The target is 50S ribosomal protein L19 from Streptococcus.

Target sequence: MQVEIKNIIQTDKQTETIREVHDCQLGQKNGMAYILYQNTDKERVLLKYKEQELLMVRYSEPRTIMSFQEDRLTAAQIPTPLGLQKLTVETTRLFIQPENQYIAADYVLKQAETEDVFARYQLTISWY

Starting minibinder sequence: MSLEEKLASLVLRGLARQFMYGSSDPEKALEKIVEYVKEKNPEVYERMREKAGNEEGFKELVLEIIEEILSGKFR

Predicted structure:
């Protein structure tokens, strides 16, 4: 089974698309479904979802964690060379269709203190 | 490059651009970023400074990243 992770990323100067396809494992535990795969850098990534929630965890040190809920501000933590950055995720559309093996999330990342927006993201997750 | 590493680079680019609003000089933006990291993540700042061998080596690395972002070379 394979998962496609695609993210269309828009900044004020350009649009860029990142697309990855990897072997994955599916599962279900405690009312949440999950997709487990290794990314292009050979790091384990866990996607967990239910009806209106998506969580992504990359098992790096420290971990990347991103939470998504439609029309709610949620947390992200993203490791960088300058340290772990804690940001707010604003998800404008979260579409979870497990019957079609498809998830879409449109979101922005904001700094918690200034609420500045750096880029806009259109994430799609398809598995087959 | 993984999506997650791309996200990290974009977060750094946004941070650099935020601090450039207060300065047109890359070195001033660097100093603001360093002070931001010291304030918000002091343990991480100290570990990264030690990894770079000294604070000047750390600053040079961050400056190169900022200059690549401002020139449009960073992807």

All structures and binding effects described here are computed predictions, not measurements.

## Design 1

Q: What do the binder substitutions E5V and L15F do to the starting design?

A: Predicted binding is reduced, and the start remains the incumbent. E5 forms a salt bridge with target R58, despite nearby acidic target residues D41 and E43, while L15 only grazes target Q111 and F118. Valine cannot keep that bridge and phenylalanine needs more room, but the variant has no reliable pose to show which matters.

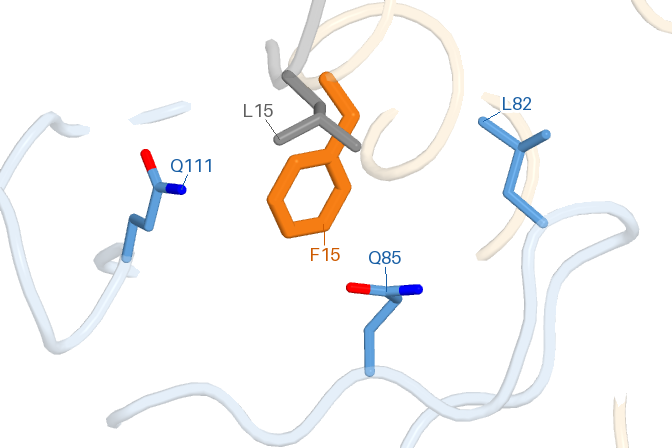
L15F near target L82, Q85 and Q111, with the old side chain gray, the new one orange and target residues blue. Dashes in these pictures mark polar contacts in a single prediction; some don't hold up in repeat predictions, and the text doesn't count them.

## Design 2

Q: How does the binder fare with F58E and R75F?

A: Predicted affinity is essentially unchanged, so the incumbent stays. Glutamate at 58 gives up the phenylalanine's packing on target L82, while the previously unengaged position 75 now rests on target P81. One nonpolar contact may offset the other.

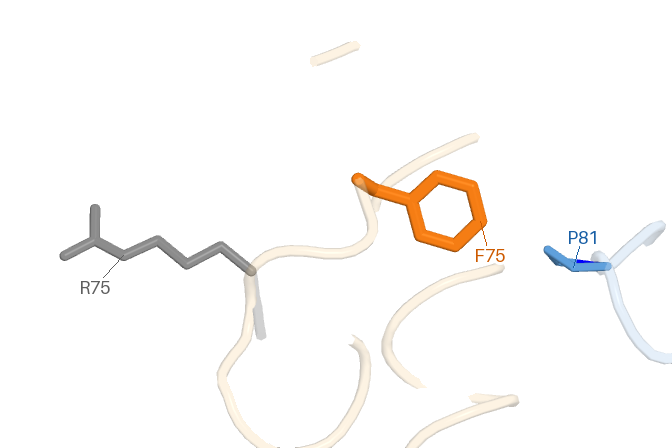
R75F beside target P81, with the old binder laid onto the new pose.

## Design 3

Q: What follows from Y21D and M48E?

A: Predicted affinity increases, and both substitutions are carried forward. Position 21 has no stable target contact before or after, and position 48, in helix 3, loses methionine's packing on target P81 and L82. The contacts do not explain the gain.

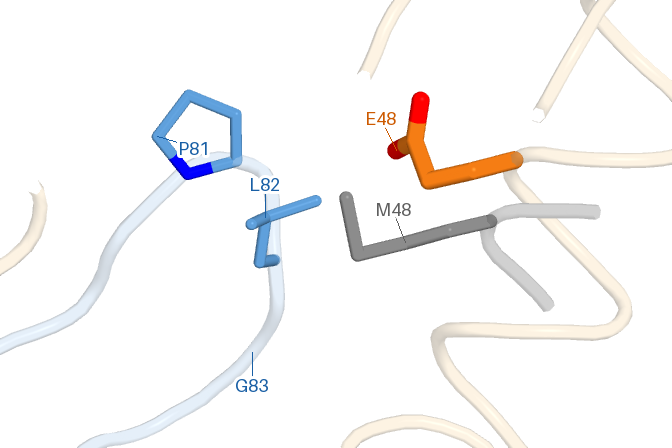
M48E near target P81, L82 and G83.

## Design 4

Q: What happens with L3M, L7F, A8Q and I65G together?

A: Predicted affinity decreases sharply, and design 3 remains the incumbent. L3 normally lies against target N7 and I18, and L7 against target Y121. A8 skims target I78 to T80, and I65 skims target P81 and L82. Three larger side chains could crowd helix 1, and glycine could destabilize helix 4, but no dependable pose emerges to test either idea.

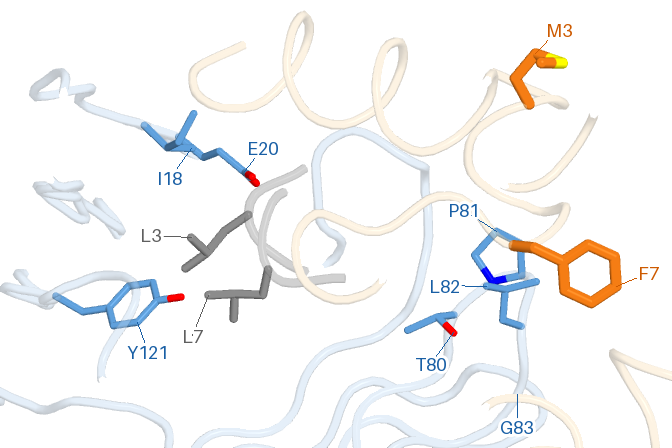
L3M and L7F, laid onto the earlier pose, with target I18, E20, T80 to G83 and Y121.

## Design 5

Q: How do V44A and I65Y compare with the incumbent?

A: The pair reduces predicted binding and is set aside. V44 sits against target G83, and I65 lies at the edge of target P81 and L82, so both substitutions border the same target loop. The variant's placement is uncertain, leaving the loss unexplained.

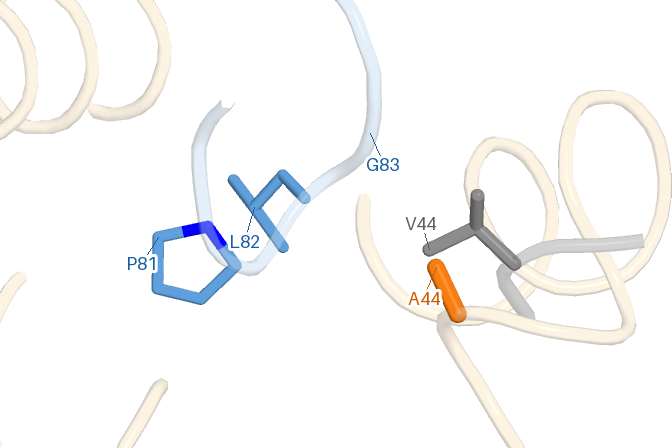
V44A near target P81, L82 and G83.

## Design 6

Q: What is the effect of E5N, R13S, N41L and I65Q?

A: Predicted binding is greatly reduced, so the incumbent stands. Asparagine cannot keep E5's salt bridge to target R58. Leucine has no polar side chain to replace that of N41, which contacts target G83 and hydrogen-bonds to the target L84 backbone. R13 and I65 touch the target only lightly. The lost polar interactions are plausible causes, though no trustworthy pose confirms this.

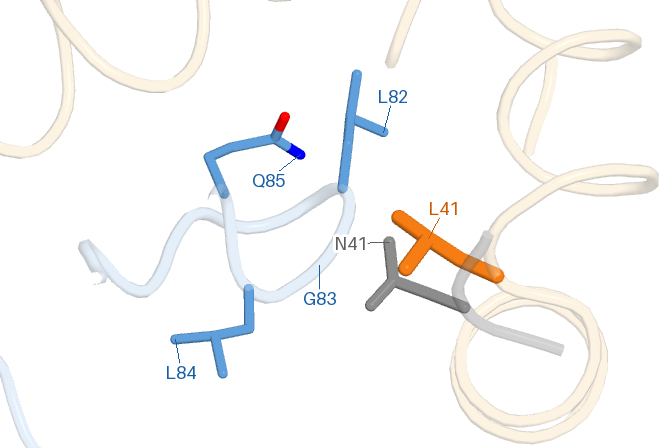
N41L, laid onto the earlier pose, beside target L82 to Q85.

## Design 7

Q: Where do S2V, L3A, L12W and N41D lead?

A: They bring a large decrease in predicted affinity and are discarded. Valine lacks the hydroxyl with which S2 can bond to target D41, and alanine offers less than L3 to target N7 and I18. Tryptophan adds bulk where L12 meets target T80 to L82, and aspartate puts a charge by the target L84 backbone. With the pose unresolved, any of these could be responsible.

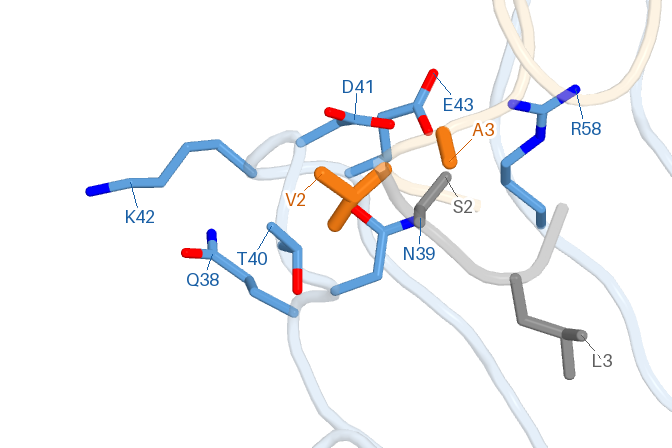
S2V and L3A, laid onto the earlier pose, with target Q38 to E43 and R58.

## Design 8

Q: What do M1F and K6H do?

A: Predicted affinity falls steeply, and design 3 is retained. M1 only brushes target E20 and T40, whereas K6 forms a salt bridge with target E16 and lies along target I18. Histidine is shorter and mostly neutral, which makes K6H the likelier cause, although the variant cannot be placed reliably.

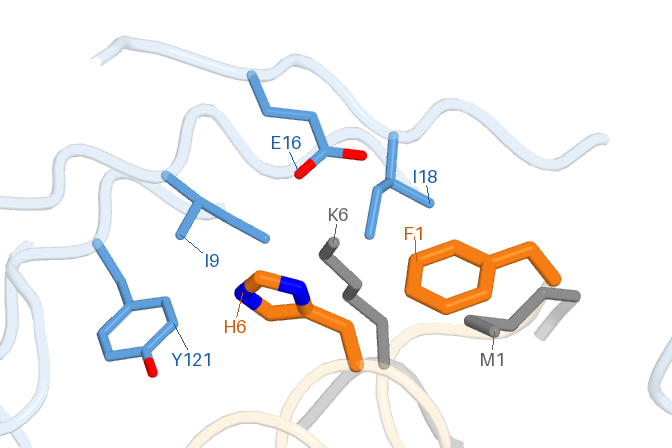
K6H and M1F with target I9, E16, I18 and Y121.

## Design 9

Q: What comes of L3I, L12A, F19L and I65Y?

A: Predicted binding is greatly improved, making this the incumbent. I3 keeps the backbone hydrogen bond to target E20 and packs on target I5, I18 and E20, leaving target N7. A12 retains only target L82, which Y65 now packs against too. Position 19 has no lasting target contact either way.

Elsewhere, binder L7 gains target M66 and I78, and binder S2 gains a backbone bond to target D41, while binder Y36 loses its bond to target Q85. A smaller residue 12 may let helix 1 settle closer, but no substitution is isolated. I65Y also appears in design 5, so its company seems to matter.

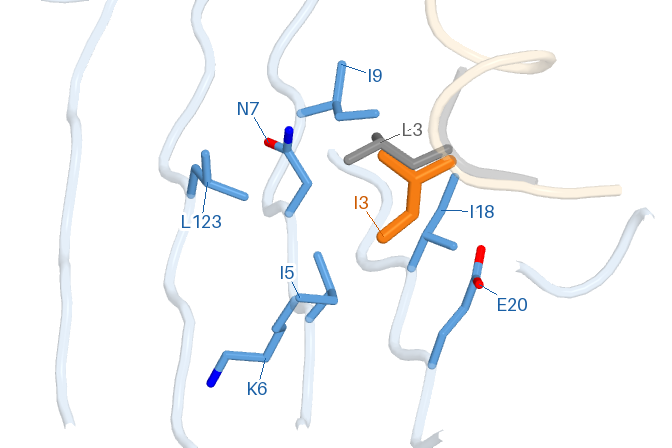
L3I among target I5, K6, N7, I9, I18, E20 and L123.

## Design 10

Q: What results from E48M and K73A?

A: Predicted affinity decreases, so design 9 stays. E48 by now packs on target P81, and methionine merely does the same. K73 contacts target Q14, whereas alanine just grazes target K13. Binder I3 gains contacts, but binder V11 leaves target I78 and binder R17 loses its salt bridge to target D12. The result echoes design 3 in favoring glutamate over methionine, again without isolating it.

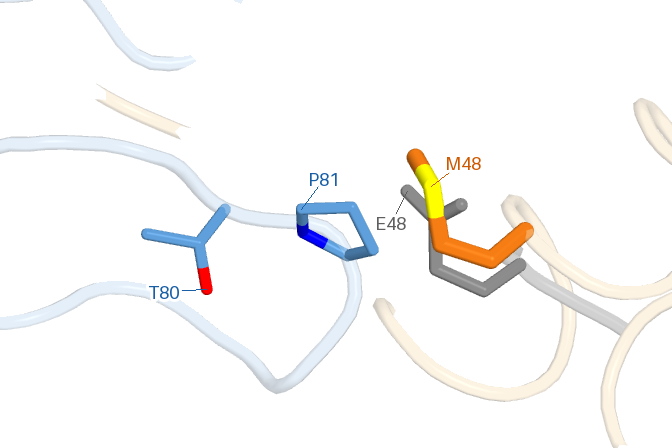
E48M beside target T80 and P81.

## Design 11

Q: How does the binder respond to I3L, K6E, A12K and E48F?

A: Predicted binding is about the same, and the incumbent is kept. The binder adopts a different pose, in which positions 3, 6 and 48 all disengage. K12 forms a salt bridge with target D12 and contacts target F118, where A12 touched target L82. This says little about how these residues would suit the incumbent's pose.

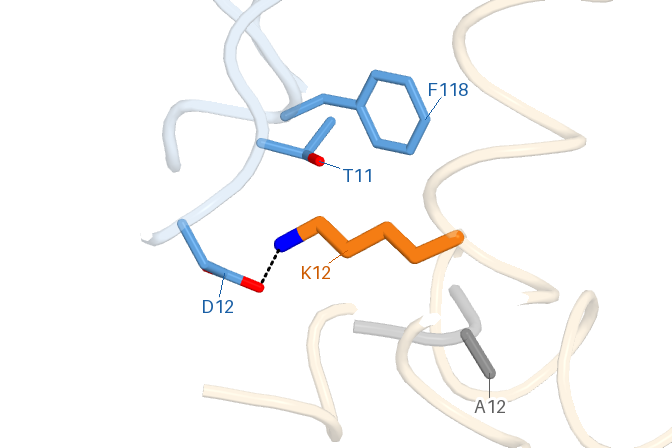
A12K with target T11, D12 and F118, the old binder laid onto the new pose.

## Design 12

Q: What is the outcome of M1I and Y65D?

A: Predicted binding is strongly reduced, and neither is adopted. Position 1 keeps the same faint contacts, but aspartate at 65 loses tyrosine's packing on target L82. Binder L7 and V11 also leave target I78, and binder R13 leaves target F118. Y65D is the likelier cause, since a short, charged side chain covers a leucine poorly.

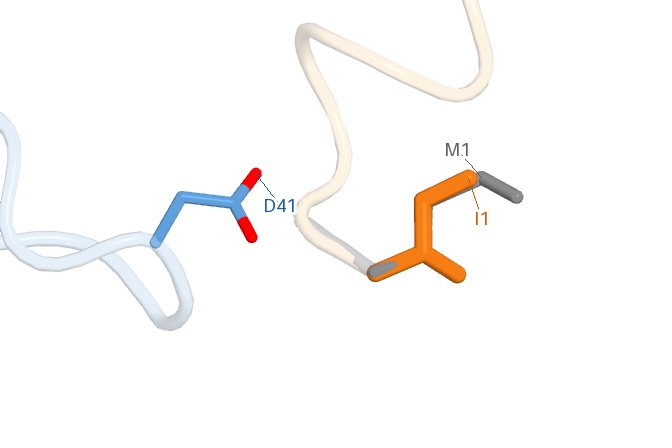
M1I near target D41.

## Design 13

Q: What changes with L15V and F58Y?

A: Predicted affinity increases, and this becomes the incumbent. V15 keeps the leucine's contact with target L82 and adds target Q85. The ring at 58 moves from target L82 to P81, where its new hydroxyl can supply the hydrogen bond to the backbone. Together with new contacts from binder I3 and V11, these gains apparently outweigh several losses, including binder R17's salt bridge to target D12.

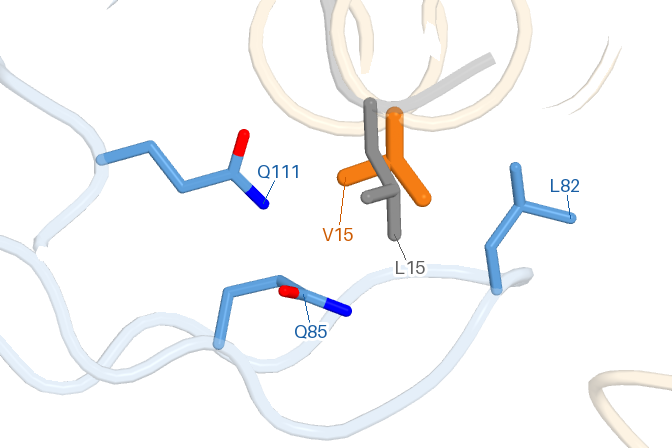
L15V with target L82, Q85 and Q111.

## Design 14

Q: What do L7Y and Q18L produce?

A: A large drop in predicted affinity leaves design 13 in place. The pose changes: Y7 loses the leucine's packing on target M66 and Y121, and L18 trades glutamine's hydrogen bond to target Q111 for contact with target T80 and P81. Tyrosine may be too bulky here, which would fit L7F in design 4, though neither is tested alone.

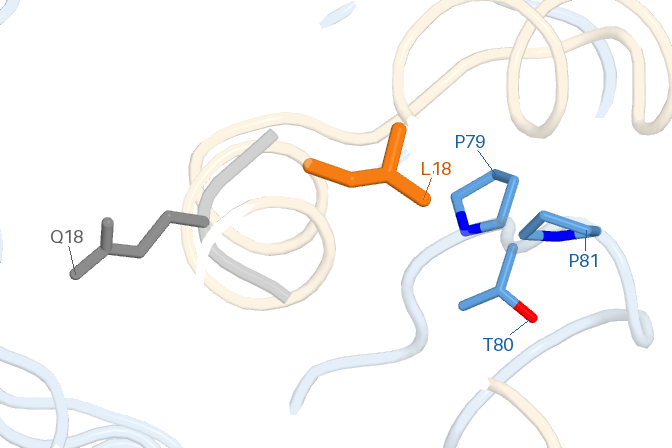
Q18L beside target P79, T80 and P81, with the old binder laid onto the new pose.

## Design 15

Q: What effect do A8I and I33M have?

A: Predicted binding is effectively unchanged, and the incumbent holds. Position 8 still meets target T80, and position 33 still meets target L82. Binder N41 regains its bond to the target L84 backbone, but binder S2 and E4 lose hydrogen bonds to target D41 and N39, respectively. The extra bulk at 8 finds no new partner.

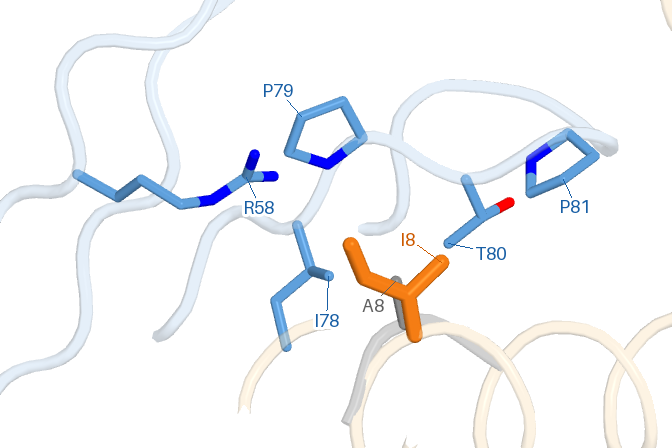
A8I near target R58 and I78 to P81.

## Design 16

Q: What happens when I3L and Y58F restore two starting residues?

A: Predicted binding is reduced, so both reversals are dropped. Leucine keeps target N7, I18 and the backbone bond to target E20, but loses packing on target I5, K6 and E20. Phenylalanine, lacking a hydroxyl, loses the bond to target P81 and makes only glancing contact. Either loss could account for the decline.

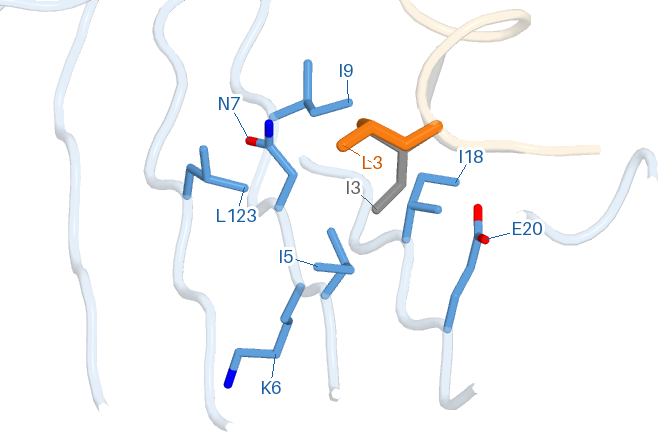
I3L among target I5, K6, N7, I9, I18, E20 and L123.

## Design 17

Q: How do N41E and V44A fare?

A: Predicted binding is improved, and both are carried forward. Each position stays on target G83, and E41 adds a hydrogen bond to the target L84 backbone, which the incumbent's N41 lacks. Glutamate's longer reach may help, although N41 makes that bond in some other designs. V44A accompanies a loss in design 5, so alanine is not favorable in every setting.

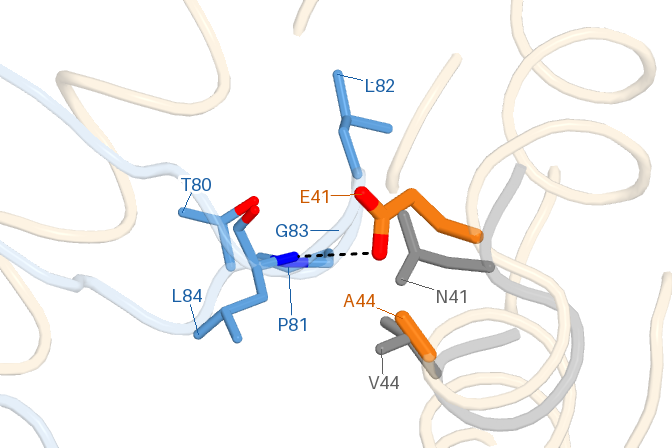
N41E and V44A along target T80 to L84.

## Design 18

Q: What follows from V15M and E41F?

A: Predicted affinity stays about level, and the incumbent is retained. M15 keeps target L82 and Q85. F41 stays on target G83 but loses the bond to target L84, suggesting that bond is dispensable. Binder F74 gains target F118, perhaps offsetting the contacts that binder Q18 and R47 lose with target D116 and P62.

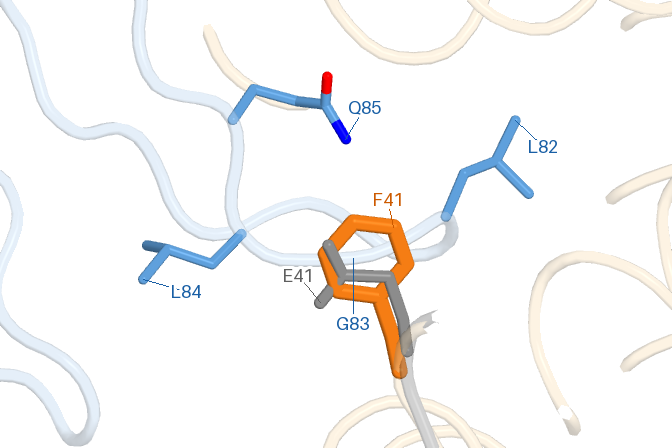
E41F beside target L82 to Q85.

## What the predictions favor

Design 17 is the best overall, with a confidently modelled interface and much higher predicted affinity than the start. It carries L3I, L12A, L15V, F19L, Y21D, N41E, V44A, M48E, F58Y and I65Y.

Final sequence: MSIEEKLASLVARGVARQLMDGSSDPEKALEKIVEYVKEKEPEAYEREREKAGNEEGYKELVLEYIEEILSGKFR

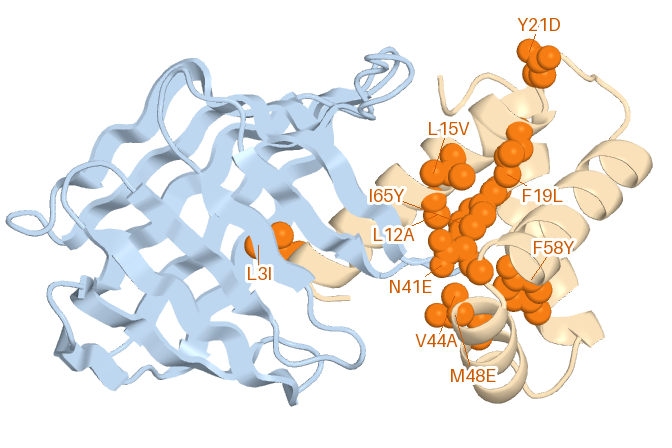
The final complex, with the target pale blue, the binder pale orange and side chains that differ from the start as orange spheres.

The predictions favor a binder that lays helix 1 along the target's strands and surrounds the target loop from T80 to L84. On helix 1, they favor isoleucine at 3 against target I5 and I18, leucine at 7 against target Y121, and valine at 11 against target T80, Q85 and L87. Polar partners flank this packing: binder S2 with target D41, binder E5 with target R58, binder K6 with target E16, and binder Q18 with target Q111.

Target L82 is best covered by nonpolar or aromatic side chains, here binder A12, V15, I33, V37 and Y65. Target P81 suits tyrosine at 58, which both packs and hydrogen-bonds, with glutamate at 48 alongside. Binder E41 and A44 meet target G83. Binder positions 8, 15, 33 and 41 tolerate some variation.

The predictions argue against aromatic residues at 7, aspartate at 65, and removing the polar partners while keeping this pose. Because every substitution is tested alongside others, these preferences are inferences from combinations.